# Mutating a minibinder against a bacterial Nudix hydrolase domain-containing protein

Target: MGSYLPDDELREFIATLPTRRLASAAVIRDENGRVLAVEPNYKDGWTLPGGTVEAGEDPRTGCFREVVEEVGLHLPEGRLIAVTHGVSMGMWGDSVSFLYDGGRVPSDTPITVQEEELLSYRWVAPEDLETVMSPGMAAHLRAAIEALESGTVVERVMDGGSRS

Starting binder: RRERKREKIEEARELVKILKENFDDEDFKELKNNPDDPDFEEKFSKYVKGGADPEELLAMFKRFQALLAQISFN

Computed backbone of the complex, before any changes:
Amino acid sequence: MGSYLPDDELREFIATLPTRRLASAAVIRDENGRVLAVEPNYKDGWTLPGGTVEAGEDPRTGCFREVVEEVGLHLPEGRLIAVTHGVSMGMWGDSVSFLYDGGRVPSDTPITVQEEELLSYRWVAPEDLETVMSPGMAAHLRAAIEALESGTVVERVMDGGSRS
Amino acid sequence: RRERKREKIEEARELVKILKENFDDEDFKELKNNPDDPDFEEKFSKYVKGGADPEELLAMFKRFQALLAQISFN
Repeated sequence: MGSYLPDDELREFIATLPTRRLASAAVIRDENGRVLAVEPNYKDGWTLPGGTVEAGEDPRTGCFREVVEEVGLHLPEGRLIAVTHGVSMGMWGDSVSFLYDGGRVPSDTPITVQEEELLSYRWVAPEDLETVMSPGMAAHLRAAIEALESGTVVERVMDGGSRS
Repeated sequence: RRERKREKIEEARELVKILKENFDDEDFKELKNNPDDPDFEEKFSKYVKGGADPEELLAMFKRFQALLAQISFN
């Protein structure tokens, strides 16, 4: 036998281990290199098509599932281009978020946003991302696009400061 | 799955509507962006407009942030 713990004791032990919430989104670009951004109806600020990764689902699968649900696009599941570790973020808790290459889509492609979640969409040039997003998010997306074009992955830590 | 997400989004929209009615836009933005401020609850109470109960609004704010964590990429 490989274990001497009963299943219920093993399950209880596993429940004590630290967890991270996972989220993922896609960087989808048009023919001019503009990024597809979406406007949620439940908070201020724009984001990328994406969301929380569900139980039993990997972040890449979750990313492109959300892309279908939110903007109706069935895209080849591209490679990882960025990872963000969120630590010491207060009530947000610890997290890991992932950005994936969603490839290129012509800007005239019909897009119907999921109106129960989203107000609109917009193709935004990387240099204009601050008009719809925080400066930090805009800078991260620009770095992710550079990583995409150079065949690398950006990794960063967002530290809320309470850990130190 | 989708119905549960809709219910969370509807609740988040109701909560943010109430919260925005009780804060100036810039104050609300500062509170959202600085959840770990050691003076958070003091600032929260100070920023409440009118006679609304700060403790009740704080509970709504915490619920709103928890809902966002369950449905939002960022």

Every structure and binding outcome here is a computational prediction, not a measurement.

## 1. Aspartate 36 to methionine, alanine 69 to methionine

The binder's Asp36 hydrogen-bonds to the backbone of target Gly90, and its Ala69 rests against target Arg21 and Trp92. Do these mutations push predicted affinity up or down?

Up, by a lot, and this becomes the working design. Met36 lies against target Met89 and Gly160, while Met69 keeps alanine's partners and adds a backbone hydrogen bond to target Thr52. Longer nonpolar side chains probably cover this surface better, though neither mutation can be credited alone.

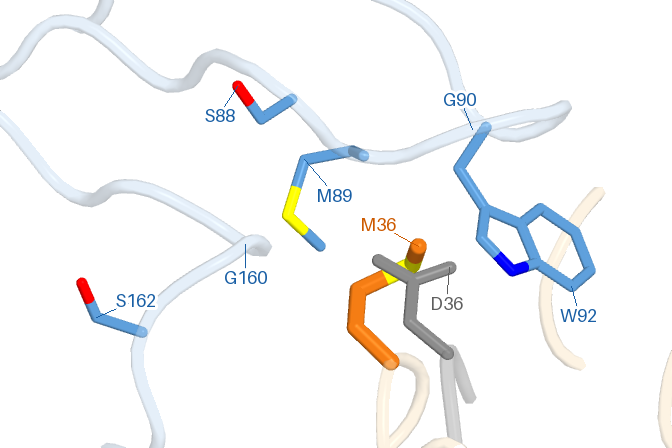
Aspartate 36 to methionine near target Met89, Gly90 and Gly160, with the old side chain gray, the new one orange and the target blue. Here and below, any dashes link polar atoms that lie close in one sampled model; a bond that most other predictions lack is treated as absent in the text.

## 2. Lysine 32 to glutamine, phenylalanine 73 to glutamate

Binder Lys32 grazes target Asp44, and Phe73 nestles among target Ala23, Ser24, Ala25, Ser97, Leu99 and Met137. Is this pair expected to enhance or reduce affinity?

It is expected to reduce it. Gln32 finds no lasting partner, and Glu73 retains only target Ala23. A carboxylate is probably a poor substitute for a ring in this largely nonpolar pocket.

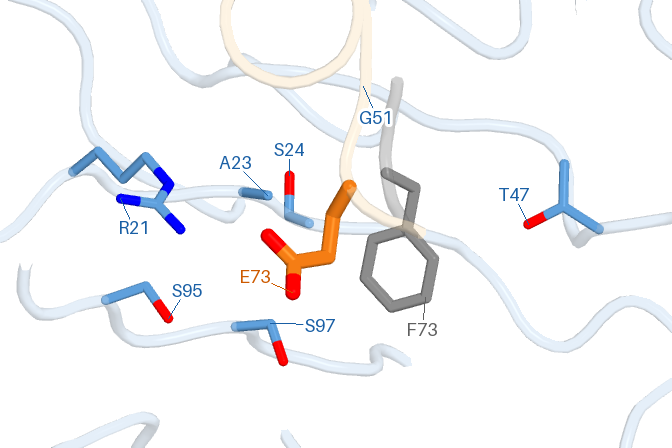
Phenylalanine 73 to glutamate near target Ala23, Ser24 and Ser97.

## 3. Valine 16 to lysine

Val16, in the binder's first helix, just brushes target Tyr42. Does this mutation do anything to predicted binding?

Yes, it strengthens it, and the working design takes it on. Lys16 lies along target Lys43 and forms a salt bridge with Asp44. Its length and positive charge apparently let it engage an acid beyond valine's reach.

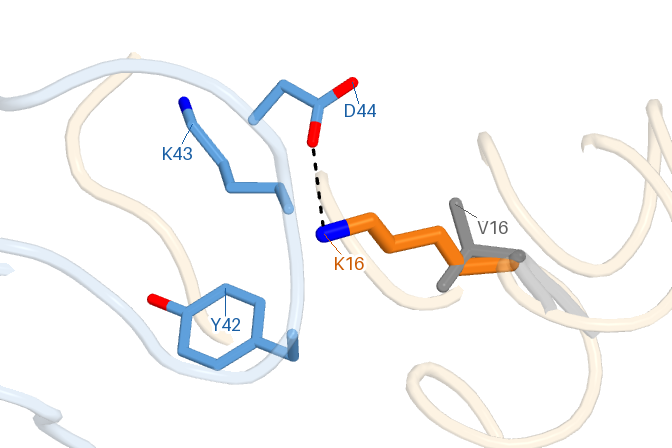
Valine 16 to lysine beside target Tyr42, Lys43 and Asp44.

## 4. Lysine 62 to arginine, phenylalanine 73 to tryptophan

Binder Lys62 leans on target Met91 and Trp92, while Phe73 occupies the pocket around target Ala25 and Leu99. Could these mutations boost affinity?

No, predicted binding stays about level, so neither is kept. Arg62 has the same partners. Trp73 gives up target Ala23 and Ser97, but reaches Leu48, Gly50 and Gly51 and hydrogen-bonds to Thr47. The pocket seems to accept a larger ring.

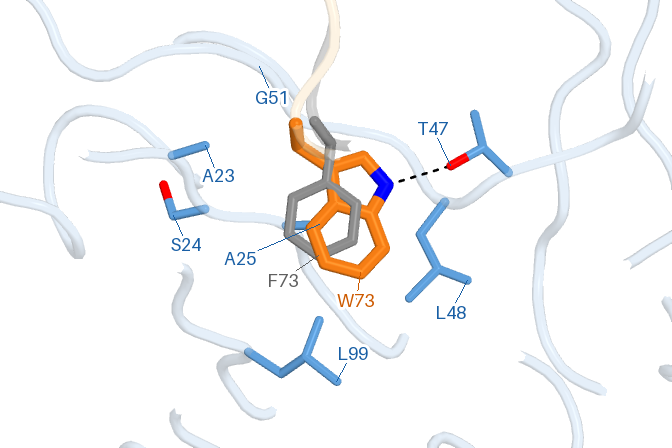
Phenylalanine 73 to tryptophan among target Ala25, Thr47, Leu48 and Leu99.

## 5. Arginine 2 to isoleucine, glutamine 70 to leucine

Binder Arg2 has no stable contact in the working design, and Gln70 makes a backbone hydrogen bond to target Thr52. Do these mutations hurt or help?

They hurt predicted binding. Ile2 also lacks a partner and Leu70 keeps the backbone bond, so the contacts leave the decline unexplained.

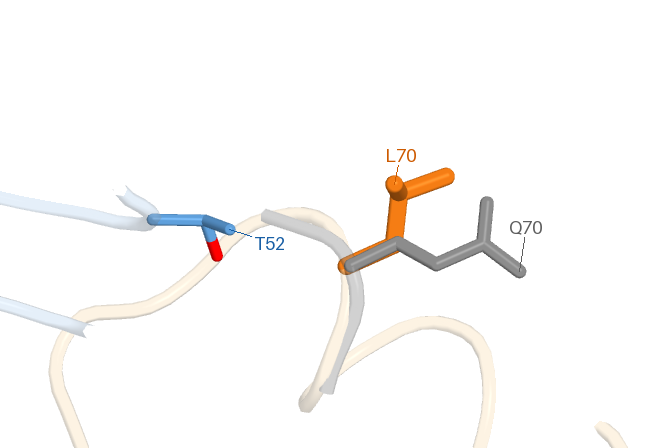
Glutamine 70 to leucine beside target Thr52.

## 6. Arginine 13 to asparagine, lysine 16 to glutamine

Binder Arg13 touches target Asn41 and Tyr42 and hydrogen-bonds to the Glu116 backbone. Binder Lys16 meets target Lys43 and pairs with Asp44. Which way does predicted affinity move?

Sharply down. Asn13 holds only target Tyr42, and Gln16 merely skims that loop, with no salt bridge. Losing both reach and positive charge likely loosens the first helix's grip.

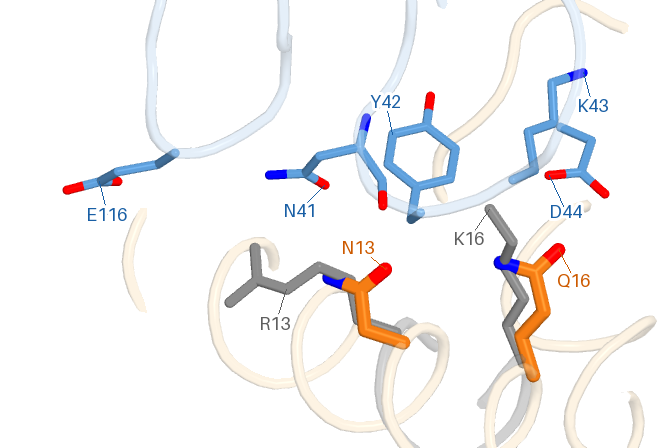
Arginine 13 to asparagine and lysine 16 to glutamine near target Tyr42, Asp44 and Glu116.

## 7. Lysine 5 to histidine, phenylalanine 64 to histidine

Binder Lys5 forms salt bridges with target Glu66 and Glu117, while Phe64 grazes target Tyr42. Should we expect enhanced or reduced affinity?

Neither is predicted, and the working design stands. His5 loses both bridges, but binder Arg2 picks up target Glu69 and Glu117, and His64 hydrogen-bonds to the target's Tyr42 backbone. These changes may cancel out.

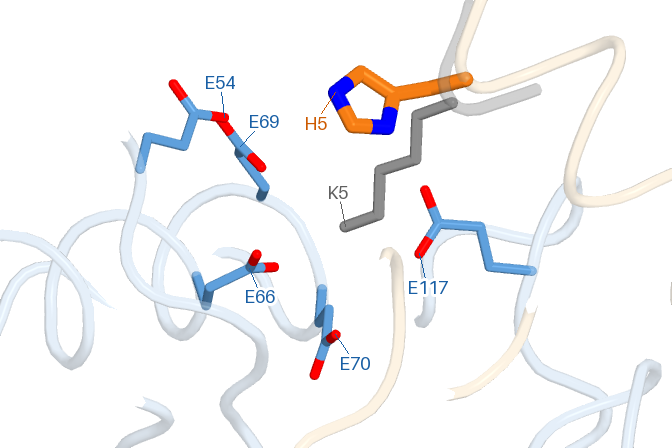
Lysine 5 to histidine near target Glu54, Glu66 and Glu117.

## 8. Arginine 1 to serine, lysine 32 to glutamine

Binder Arg1 makes a salt bridge with target Glu54, and Lys32 only skirts target Asp44. Is there any effect on predicted binding?

Yes, it strengthens, and both mutations join the working design. Ser1 has no persistent contact, but Gln32 settles against target Lys43 and Asp44, hydrogen-bonding to the latter's backbone. Binder Phe28 and Pro35 also reach target Asp44 and Trp92, respectively. A closer fit here may explain the gain, although Gln32 makes no such contacts in variant 2.

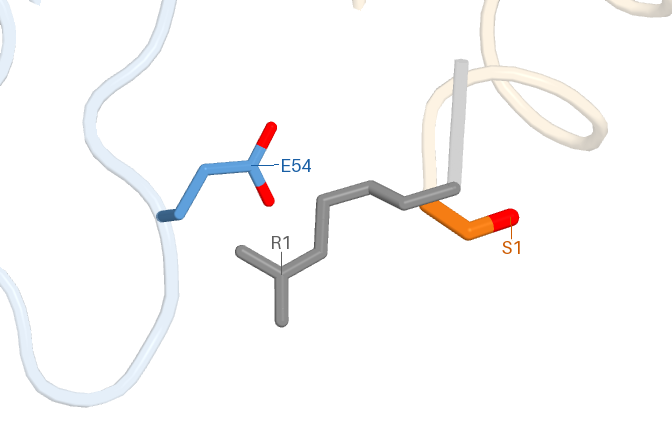
Arginine 1 to serine beside target Glu54.

## 9. Lysine 20 to proline, isoleucine 71 to alanine

Binder Lys20 pairs with target Asp44, and Ile71 presses against target Tyr42. Could this combination raise affinity?

No, predicted binding is far weaker, and no reliable bound arrangement emerges. Proline removes a charge and may disrupt the first helix, while alanine offers less nonpolar surface. Either could be responsible.

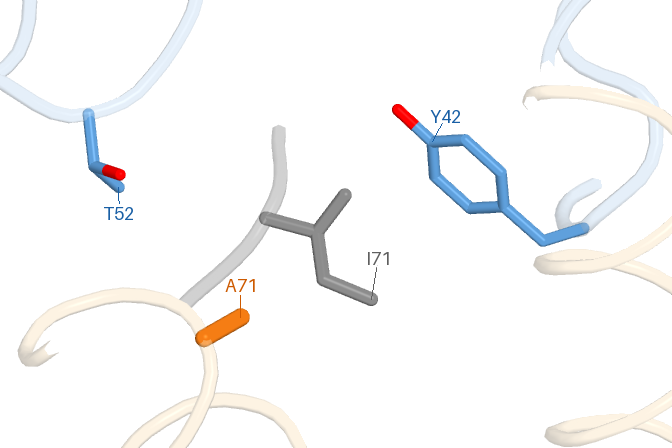
Isoleucine 71 to alanine near target Tyr42 and Thr52, with the variant overlaid on the earlier design's pose.

## 10. Alanine 12 to threonine

Binder Ala12 makes only glancing contact with target Tyr42. Does threonine hurt or help?

Neither, the model suggests, so alanine stays. Thr12 does sit against the tyrosine, but the added contact seems to bring little benefit.

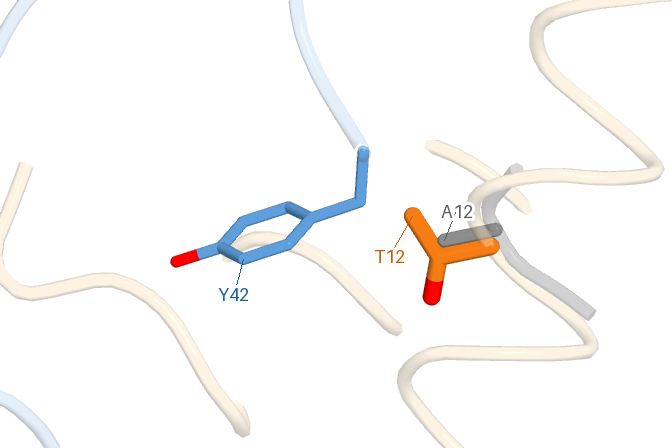
Alanine 12 to threonine beside target Tyr42.

## 11. Glutamine 65 to leucine, leucine 68 to phenylalanine

In the binder's fourth helix, Gln65 touches target Trp92, and Leu68 touches target Tyr42 and Lys43. Do these mutations send predicted affinity up or down?

Down. Both positions keep their partners, but binder Arg13, Gln32 and Met69 lose contacts with target Glu116, Lys43 and Arg21, respectively. The bulkier ring may nudge the binder away from its earlier fit.

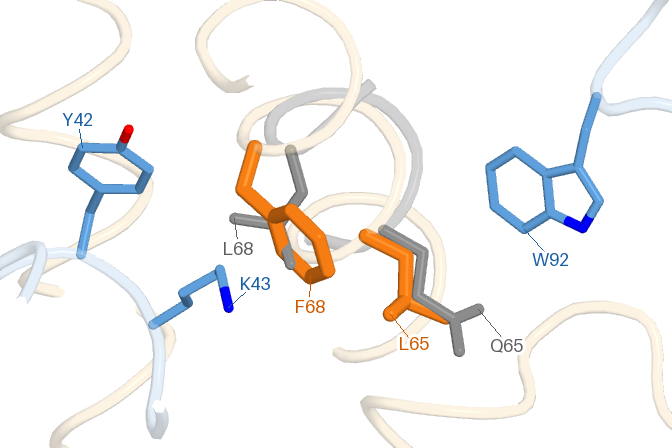
Glutamine 65 to leucine and leucine 68 to phenylalanine near target Tyr42, Lys43 and Trp92.

## 12. Glutamine 32 to arginine, isoleucine 71 to proline

Binder Gln32 holds target Lys43 and Asp44, while Ile71 adjoins target Tyr42. Is this pair likely to enhance or reduce affinity?

It is expected to reduce it greatly, and the model cannot place the binder with confidence. Proline may distort the end of the fourth helix, and arginine may fit poorly beside target Lys43. As in variant 9, replacing Ile71 accompanies a steep drop, but never in isolation.

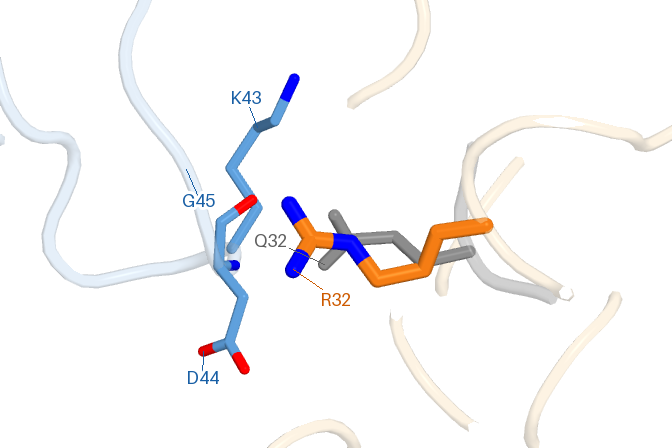
Glutamine 32 to arginine near target Lys43 and Asp44, with the variant superimposed on the earlier design's pose.

## 13. Methionine 69 to glutamate

Binder Met69 lies against target Arg21 and Trp92. Does glutamate change predicted binding at all?

Yes, it weakens it. Glu69 forms a salt bridge with target Arg21 and still touches Trp92, while binder Arg13 loses its bond to target Glu116. The new bridge probably fails to repay the cost of stripping water from a charge beside the tryptophan.

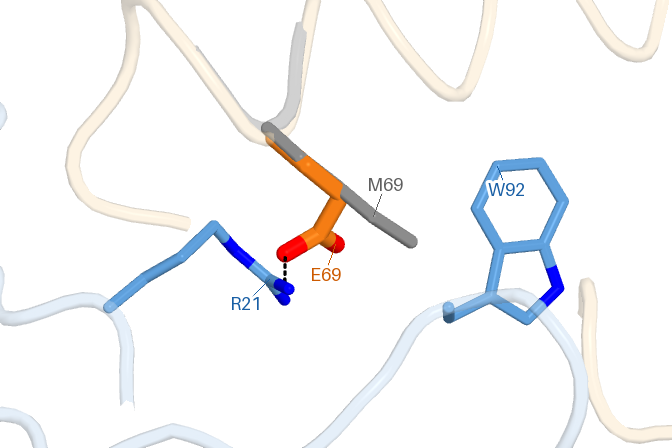
Methionine 69 to glutamate beside target Arg21 and Trp92.

## 14. Serine 72 to glycine, phenylalanine 73 to methionine

In the binder's tail, Ser72 touches target Tyr42 and Phe73 fills the pocket around target Ala25. Could these mutations improve affinity?

No, predicted binding falls. Gly72 makes a backbone hydrogen bond to target Thr52, but Met73 leaves the pocket for target Tyr42, Lys43 and Thr47. A flexible side chain on a looser tail probably anchors less well than a ring.

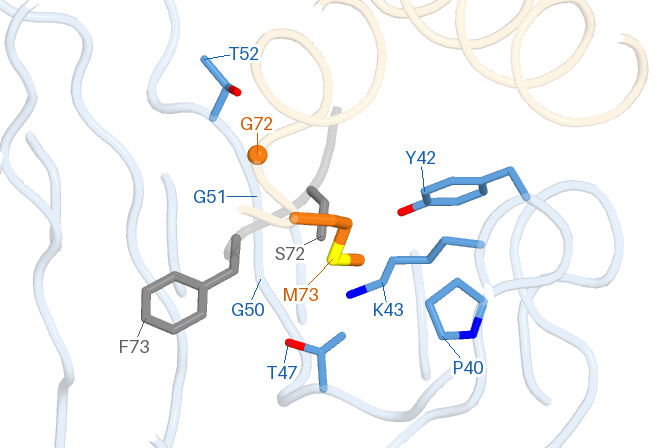
Serine 72 to glycine and phenylalanine 73 to methionine near target Tyr42, Thr47 and Thr52.

## 15. Lysine 29 to arginine, asparagine 33 to aspartate

In the binder's second helix, Lys29 brushes target Gly45 and Asn33 has no consistent partner. Does this pair hurt or help?

It helps predicted binding, and both mutations enter the working design. Arg29 rests against target Asp44, while Asp33 stays free of lasting contacts. Arginine's longer reach toward the acid is a plausible cause, though aspartate may contribute indirectly.

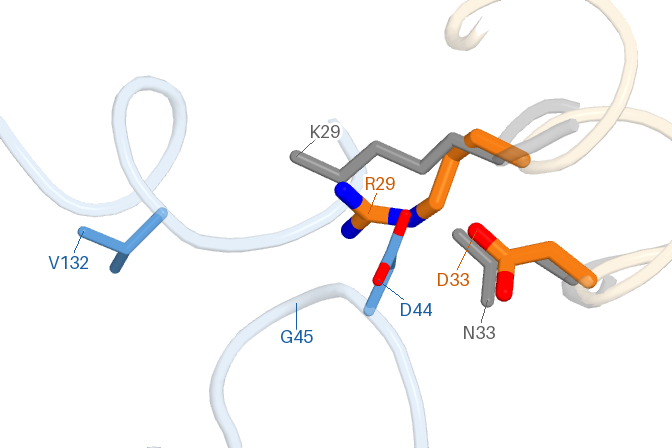
Lysine 29 to arginine and asparagine 33 to aspartate near target Asp44, Gly45 and Val132.

## 16. Isoleucine 9 to valine, serine 72 to glycine

Binder Ile9 contacts target Tyr42 and Glu117, and Ser72 also meets Tyr42. Does predicted affinity go up or down?

Neither, it seems, so the working design is unchanged. Val9 keeps both partners, and Gly72 makes only fleeting contacts. Glycine's apparent tolerance here points to Met73 as the likelier cause of the decline in variant 14.

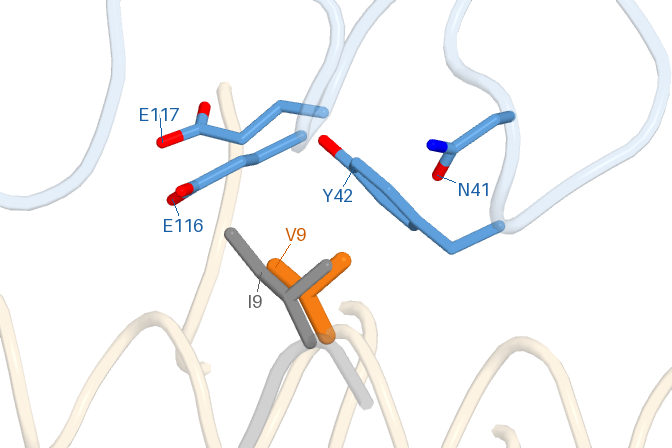
Isoleucine 9 to valine near target Tyr42 and Glu117.

## What this target wants from a binder

The best design comes from variant 15 and carries the mutations of variants 1, 3, 8 and 15. It is predicted to bind far better than the start, with a confidently modelled interface.

Final binder: SRERKREKIEEARELKKILKENFDDEDFRELQDNPMDPDFEEKFSKYVKGGADPEELLAMFKRFQALLMQISFN

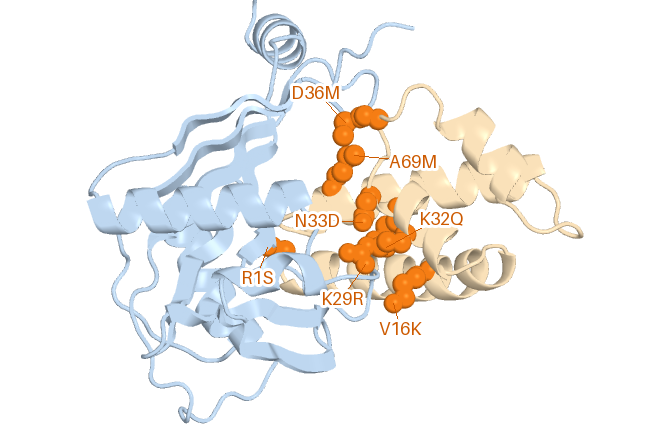
The whole final complex, with the target pale blue, the binder pale orange and the mutated side chains as orange spheres.

The predictions favor surrounding the target's Asn41 to Asp44 loop. Long, positive side chains suit binder positions 13, 16, 20 and 29, with glutamine at 32, while aliphatic residues at 9, 68 and 71 cover target Tyr42. They also favor an aromatic ring at binder position 73, in the pocket by target Ala25 and Leu99, and methionines at 36 and 69 beside target Trp92. The salt bridges from binder positions 1 and 5 appear dispensable.

The predictions argue against glutamate at binder position 69 or 73, methionine at 73, and shorter neutral residues at 13 and 16 together. Helical prolines and replacements for Ile71 also look risky, although their effects are never separated.